# Designing a minibinder against bacterial adenylyl-sulfate kinase

A histidine on one of the helices of bacterial adenylyl-sulfate kinase marks this site, with side chains from two helices of a 74-residue minibinder gathered around it. All structures here are computed, and every effect on binding is a judgement drawn from a model's assessment of the interface, not a measurement.

Target sequence: MTDRLGTVIYLAGPIGAGKTTVAQELVKQLAGPLTHIEGDKFWRFIATPAGKDRREHFTLLMRSMTAAALPFAKSGYTVLIDFSIPPHFLPTARKILKDIPLDYVVLKPDLDVCEARAANRAEGKIENYAPYHDFYALFDAHPRHVLSSDNVDARSMATRIKEELDMGAFRVPSDGLPSQE

Starting binder: MLSREEFEELKKKLLRQFSEYTGKVARESGDGSDEIEELVNMLADKFMQYVSAVRNGDYERAMEIAEFLQRKMQ

Predicted structure:
Amino acid sequence: MTDRLGTVIYLAGPIGAGKTTVAQELVKQLAGPLTHIEGDKFWRFIATPAGKDRREHFTLLMRSMTAAALPFAKSGYTVLIDFSIPPHFLPTARKILKDIPLDYVVLKPDLDVCEARAANRAEGKIENYAPYHDFYALFDAHPRHVLSSDNVDARSMATRIKEELDMGAFRVPSDGLPSQE
Amino acid sequence: MLSREEFEELKKKLLRQFSEYTGKVARESGDGSDEIEELVNMLADKFMQYVSAVRNGDYERAMEIAEFLQRKMQ
């Protein structure tokens, strides 16, 4: 075991927030050792789904990618996970991660920007964003963890995230939930 | 009947209450996070139903959901 635990960083936000692009820039700027878990790729592990309940599968994938972070974090890695992790999953994440530090960063551009990006994805295009308006609203729960990325390019956003991570601005308390303030 | 602006303000209040309640339950339960997960998933689902009901103009349904959430999170 290393003499120090690594950390897990959730780079979260609504669908279409540009998380993967910012994550790729952040990987270039963070010190190693580092692994990047691109959360959307976990959908490919479901070969034959148990049913049509996408919500149950979504929760299963969040548990799975968080558990996958454990051996890396215990070996001293920073583990960057980019996925649309809503704030109410954080108690489950704390249970899985135990004493491993967790940072929770929310990218939240305006809804129109998310709609436009989701409609223009190379993979997994979303032509009708209306079913995701309610999901978008969940990301306002912890304003201190939210960054508006409107009019900020991915490299600049990654630099800001790195600076605020270094200051501990996104740390989820070990008792399980961010304060409202 | 509430105005669109009033439904938006109620949405913000409900989300704040949800976050506060989730924090309270997590602190009181210690490491009992399986029950917390089921509860917070149900509450998140209801909150999303509220947002959807308001967007669709189903204001009677939205008020029913808001009242349920407020009772449950006391």

The histidine is target His88, contacted by binder Phe18, Val40 and Ala44. Binder Leu15, Phe47, Met48 and Val51 cover a second patch, running from target Asp134 to Ala141. Substitutions always refer to the binder, and each variant is built on and compared with the best design so far.

## The edges of the site

The first variant combines T22Q in helix 1 with R55G in helix 2, and the pair is predicted to be tolerated. Binder Thr22 rests against target Pro91, while the longer glutamine also reaches Leu177 and hydrogen bonds to the His88 backbone. Glycine gives up binder Arg55's contact with target His133 and its hydrogen bond to the Ala130 backbone, and binder Ser52 gains a bond to target Asp134. Gains and losses may cancel, and the starting design stays.

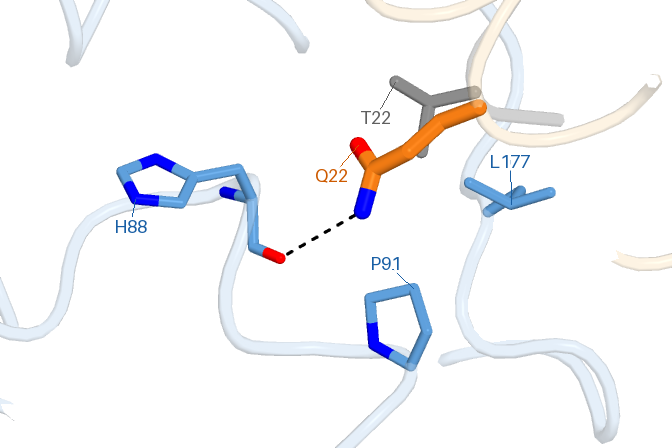
T22Q near target His88, Pro91 and Leu177, with the old side chain in gray, the new one in orange and target residues in blue. The close-ups each come from a single predicted structure, whose polar contacts are dashed; the description keeps to bonds found in a majority of the models.

## The patch around target Leu138

With L15V and M48W, predicted affinity decreases sharply. Binder Leu15 lies against target Asp140 and Ala141, and Met48 against Asp134, Phe135 and Leu138, but the variant cannot be placed reliably enough to read new contacts. A rigid indole may not fit where flexible methionine does, or valine may be too short.

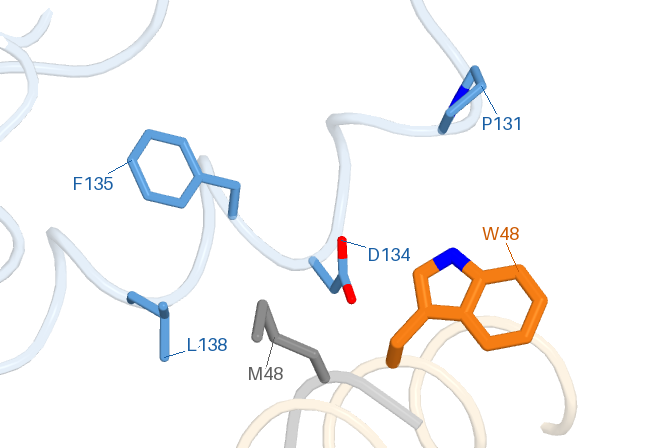
M48W beside target Asp134, Phe135 and Leu138.

L15I with S19G, both in helix 1, is predicted to be advantageous. Isoleucine keeps the contacts with target Asp140 and Ala141 and adds Leu138, so its branching plausibly suits this hydrophobic spot. Binder position 19 only grazes the target as either serine or glycine. Elsewhere, binder Glu37 gains a salt bridge to target Lys95, and binder Ser52 bonds to target Asp134. The credit cannot be divided, and both substitutions are carried forward.

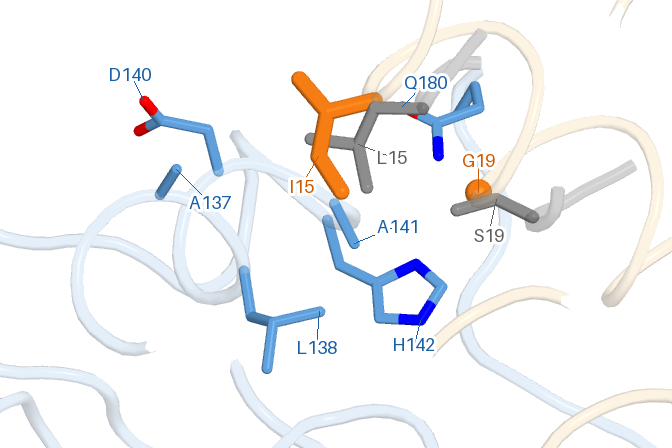
L15I and S19G near target Leu138, Asp140, Ala141 and His142.

Next come I15L and R16W, which together rank far worse. Restoring leucine loses the contact with target Leu138, and tryptophan meets target Gln180 instead of Pro143, the arginine's partner. Binder Arg55 also loses its bond to target Ala130. Either substitution could be responsible.

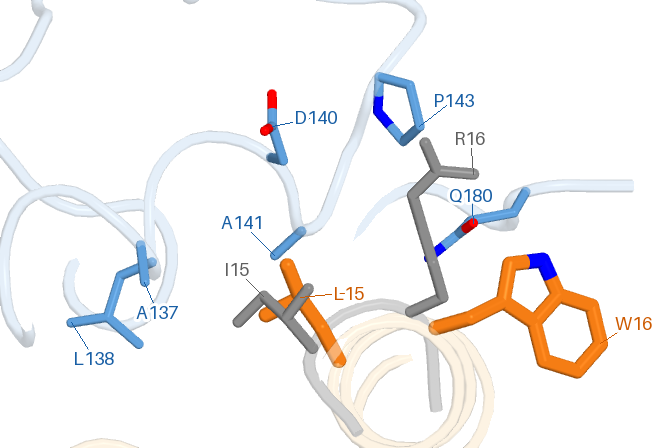
I15L and R16W with target Leu138, Asp140, Ala141, Pro143 and Gln180.

V51H, in helix 2, gives a much poorer predicted binder. Valine simply sits against target Asp134, whereas histidine hydrogen bonds to it and also touches His133 and Ala137. Binder Arg55 trades its Ala130 bond for a salt bridge to Asp134, and binder Ser52 loses its own bond to that aspartate. The larger polar ring seems to disturb a better arrangement.

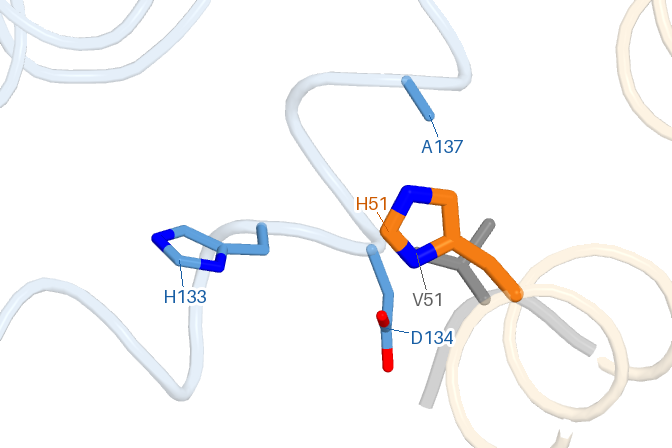
V51H against target His133, Asp134 and Ala137.

For I15M, the predicted effect is strongly negative. Methionine touches the same target residues as isoleucine: Leu138, Asp140 and Ala141. Binder Arg55 loses its Ala130 bond, but that also happens in the tolerated first variant, so the contacts explain little. Isoleucine's compact, stiffer shape may be what counts.

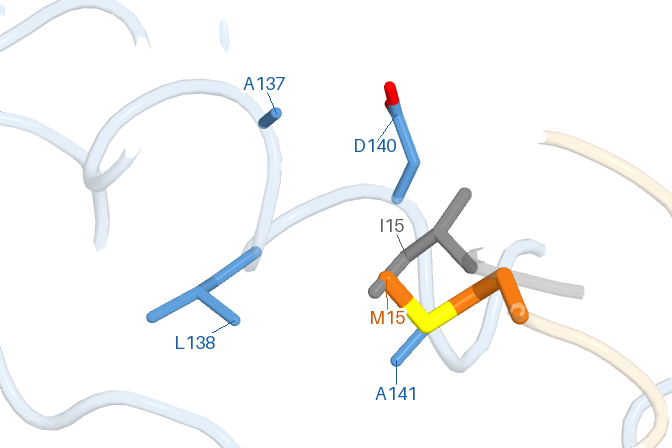
I15M beside target Leu138, Asp140 and Ala141.

I15Y is predicted to be very damaging. Tyrosine keeps target Leu138 and Ala141 and hydrogen bonds to the Leu138 backbone, but lets go of Asp140. Binder Lys11 gains a salt bridge to that aspartate, and binder Val51 reaches target Ala137. These additions do not compensate, which again suggests that shape matters here. Ile15 stays.

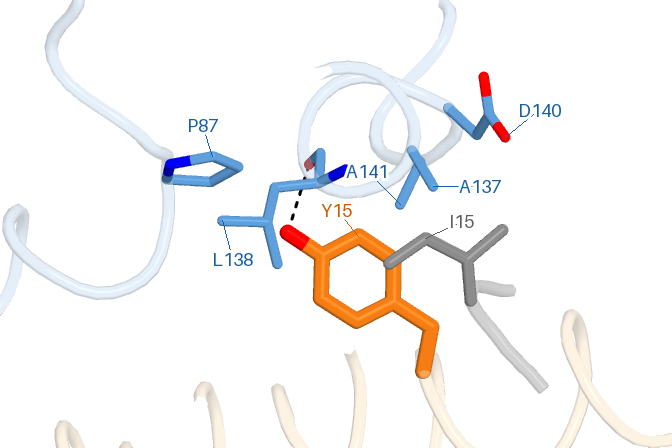
I15Y among target Leu138, Asp140 and Ala141.

Pairing G23S in helix 1 with F47Y in helix 2 lowers predicted affinity steeply. Serine turns glycine's faint contact with target Leu177 into a closer one, with a hydrogen bond to its backbone. Tyrosine keeps target Ala137 but loses Leu138, both of which phenylalanine covers. The binder also shifts position and loses its bond from Arg55 to target Ala130. The added hydroxyl may suit this nonpolar patch poorly, though the pair alone cannot show that.

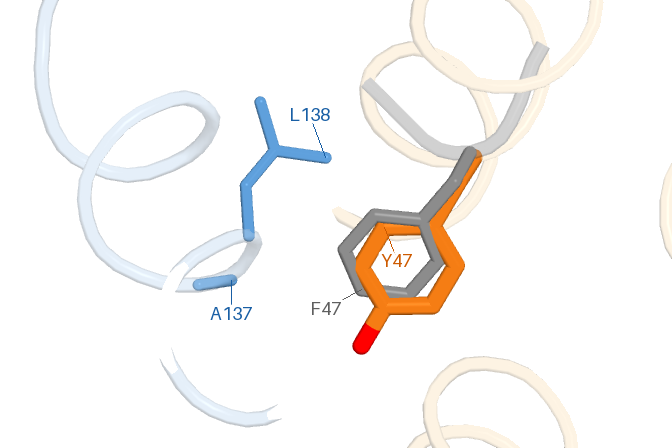
F47Y next to target Ala137 and Leu138.

## Helix 2 near target Thr92 and His88

E37A leaves the ranking about unchanged. Binder Glu37 forms salt bridges with target Arg63 and Lys95 and hydrogen bonds to Thr92, while alanine only brushes Thr92. Binder Arg55's bond to target Ala130 goes too. Exposed charge pairs compete with water, which may be why they add so little. Glu37 is kept.

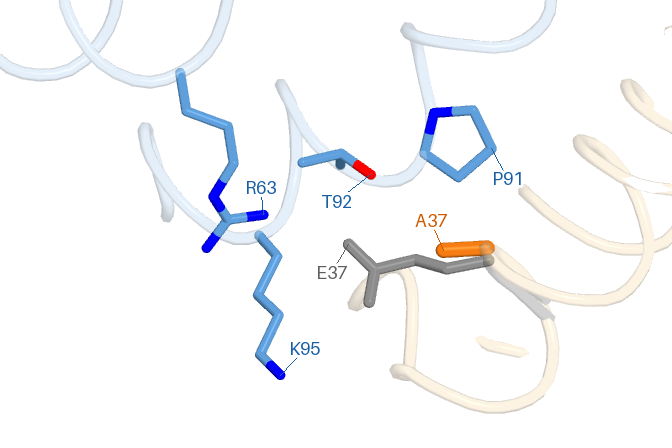
E37A facing target Arg63, Thr92 and Lys95.

E37D ranks worse. The shorter acid retains its bonds to target Thr92 and Lys95 but no longer reaches Arg63. That loss cannot be the whole reason, since alanine gives up more at no apparent cost. Aspartate favors helices less than either glutamate or alanine, which could fit both results.

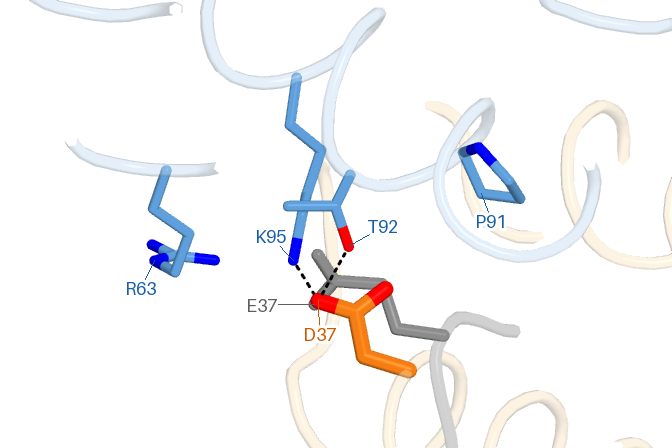
E37D facing target Arg63, Thr92 and Lys95.

With N41F, predicted affinity increases. Binder Asn41 scarcely reaches target His88, whereas phenylalanine nestles against Thr59, His88 and Phe89. The ring appears to fill unused space with nonpolar surface beside the target's own aromatic side chains. This single substitution accounts for the gain and joins Ile15 and Gly19 in the best design so far.

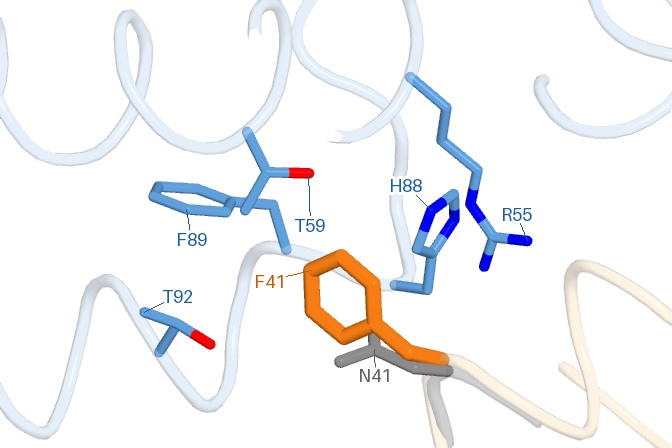
N41F among target Thr59, His88 and Phe89.

## The target's C-terminal loop and the neighboring helices

E20D with T22V, both in helix 1, makes a far poorer predicted binder. Binder Glu20 skims target Asp175, Gly176 and Leu177, while aspartate meets Gln180. Binder Thr22, by now only grazing target His142, gives way to a valine against Pro91. The binder shifts and its Phe18 leaves target Ala141, so the new contacts may come at the expense of the overall fit.

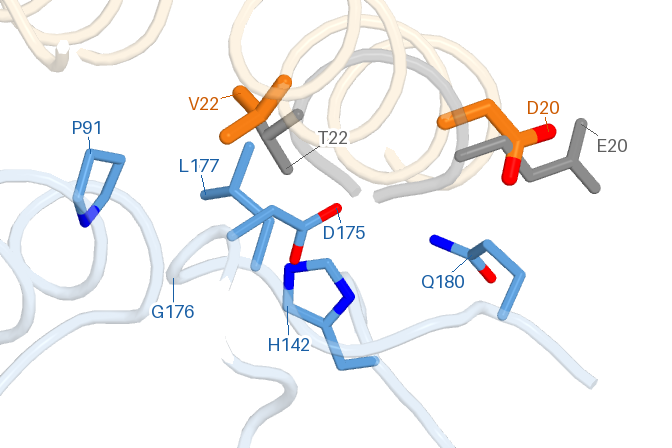
T22V and E20D near target Pro91, His142, Leu177 and Gln180.

F47Y on its own has a large negative predicted effect. Tyrosine again holds target Ala137 and loses Leu138. Binder Phe18 also parts from target His88, and binder Met48 from target Phe135. The hydroxyl alone is enough to do this, probably because it is bulky and polar for a snug hydrophobic position.

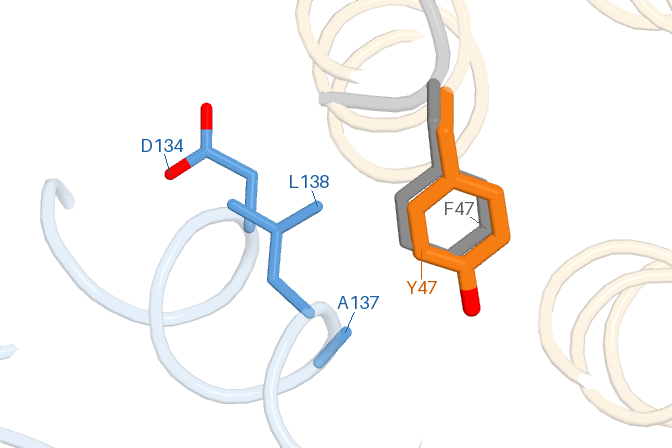
F47Y with target Asp134, Ala137 and Leu138.

T22V alone is predicted to be damaging, though less so than with E20D. Valine contacts target His88, Pro91 and His142, well beyond threonine's light touch. Binder Val25 and Ala26 also reach Pro91, and binder Arg27 reaches target Pro173, while binder Phe18 loses target Ala141. Helix 1 may be settling less favorably, but the contacts give no clear cause.

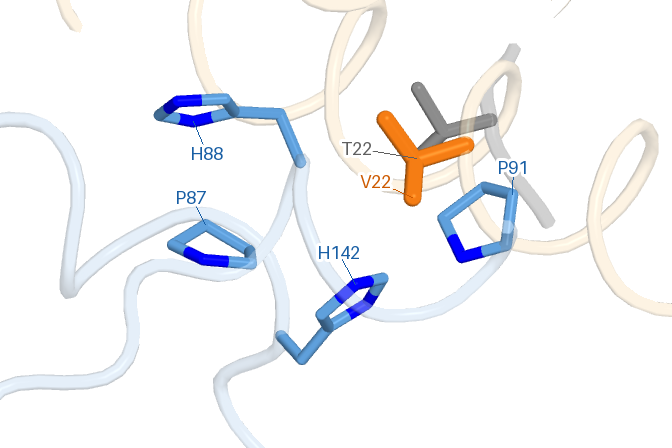
T22V near target His88, Pro91 and His142.

R16L with E20D makes no clear difference to predicted affinity. Leucine takes over arginine's contact with target Pro143, and aspartate has no lasting partner. Binder Arg27 meets target Pro173, and binder Arg55 bonds to target His133. Binder Phe18 again loses target Ala141, so that loss is not harmful in every setting. Neither substitution is kept.

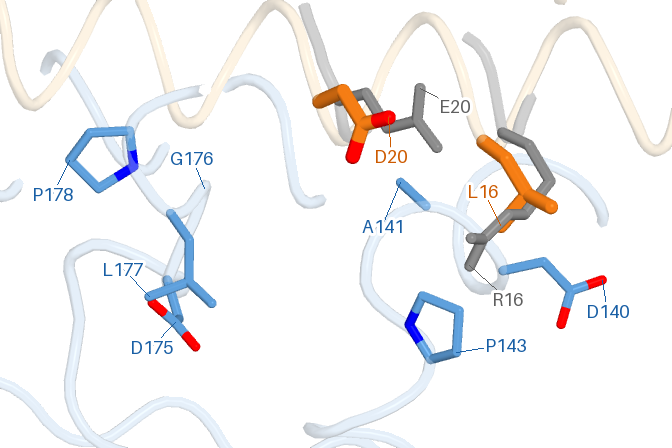
R16L and E20D near target Pro143, Asp175, Gly176 and Leu177.

## What the target wants

The best design overall carries L15I, S19G and N41F. It ranks far better than the start, and its interface is predicted with confidence.

Final binder: MLSREEFEELKKKLIRQFGEYTGKVARESGDGSDEIEELVFMLADKFMQYVSAVRNGDYERAMEIAEFLQRKMQ

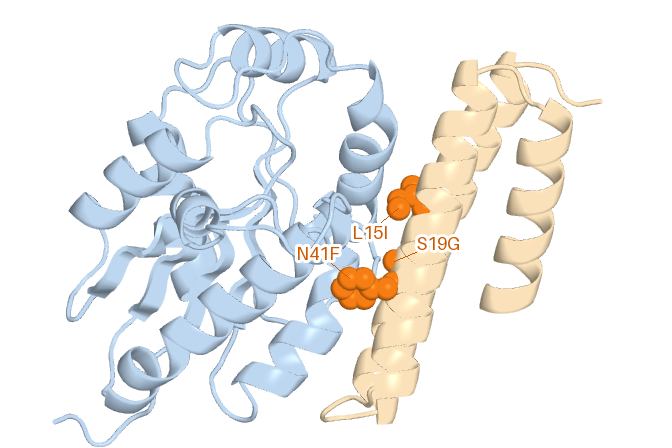
The final complex, with the target in pale blue, the binder in pale orange and side chains that differ from the start as orange spheres.

The predictions favor well-fitted nonpolar side chains on two patches. Target His88 is surrounded by binder Phe18, Val40, Ala44 and Phe41, with the ring at 41 also covering target Thr59 and Phe89. Around target Leu138, they favor binder Ile15, Phe47 and compact Val51, with Met48 retained, although it is never varied alone.

Polar contacts at the rim look less decisive. Binder position 37 accepts glutamate or alanine, and binder Arg16 and Arg55 can each be replaced within a tolerated pair. The salt bridges from binder Asp34 to target Lys95 and from binder Asp45 to target Arg55 are untested.

The predictions argue against methionine or tyrosine at binder position 15, valine at 22, aspartate at 37, tyrosine at 47 and histidine at 51. Tryptophan at 16 or 48 is suspect, though seen only in pairs. Extra hydrogen bonds are not expected to help when they come at the cost of the hydrophobic fit.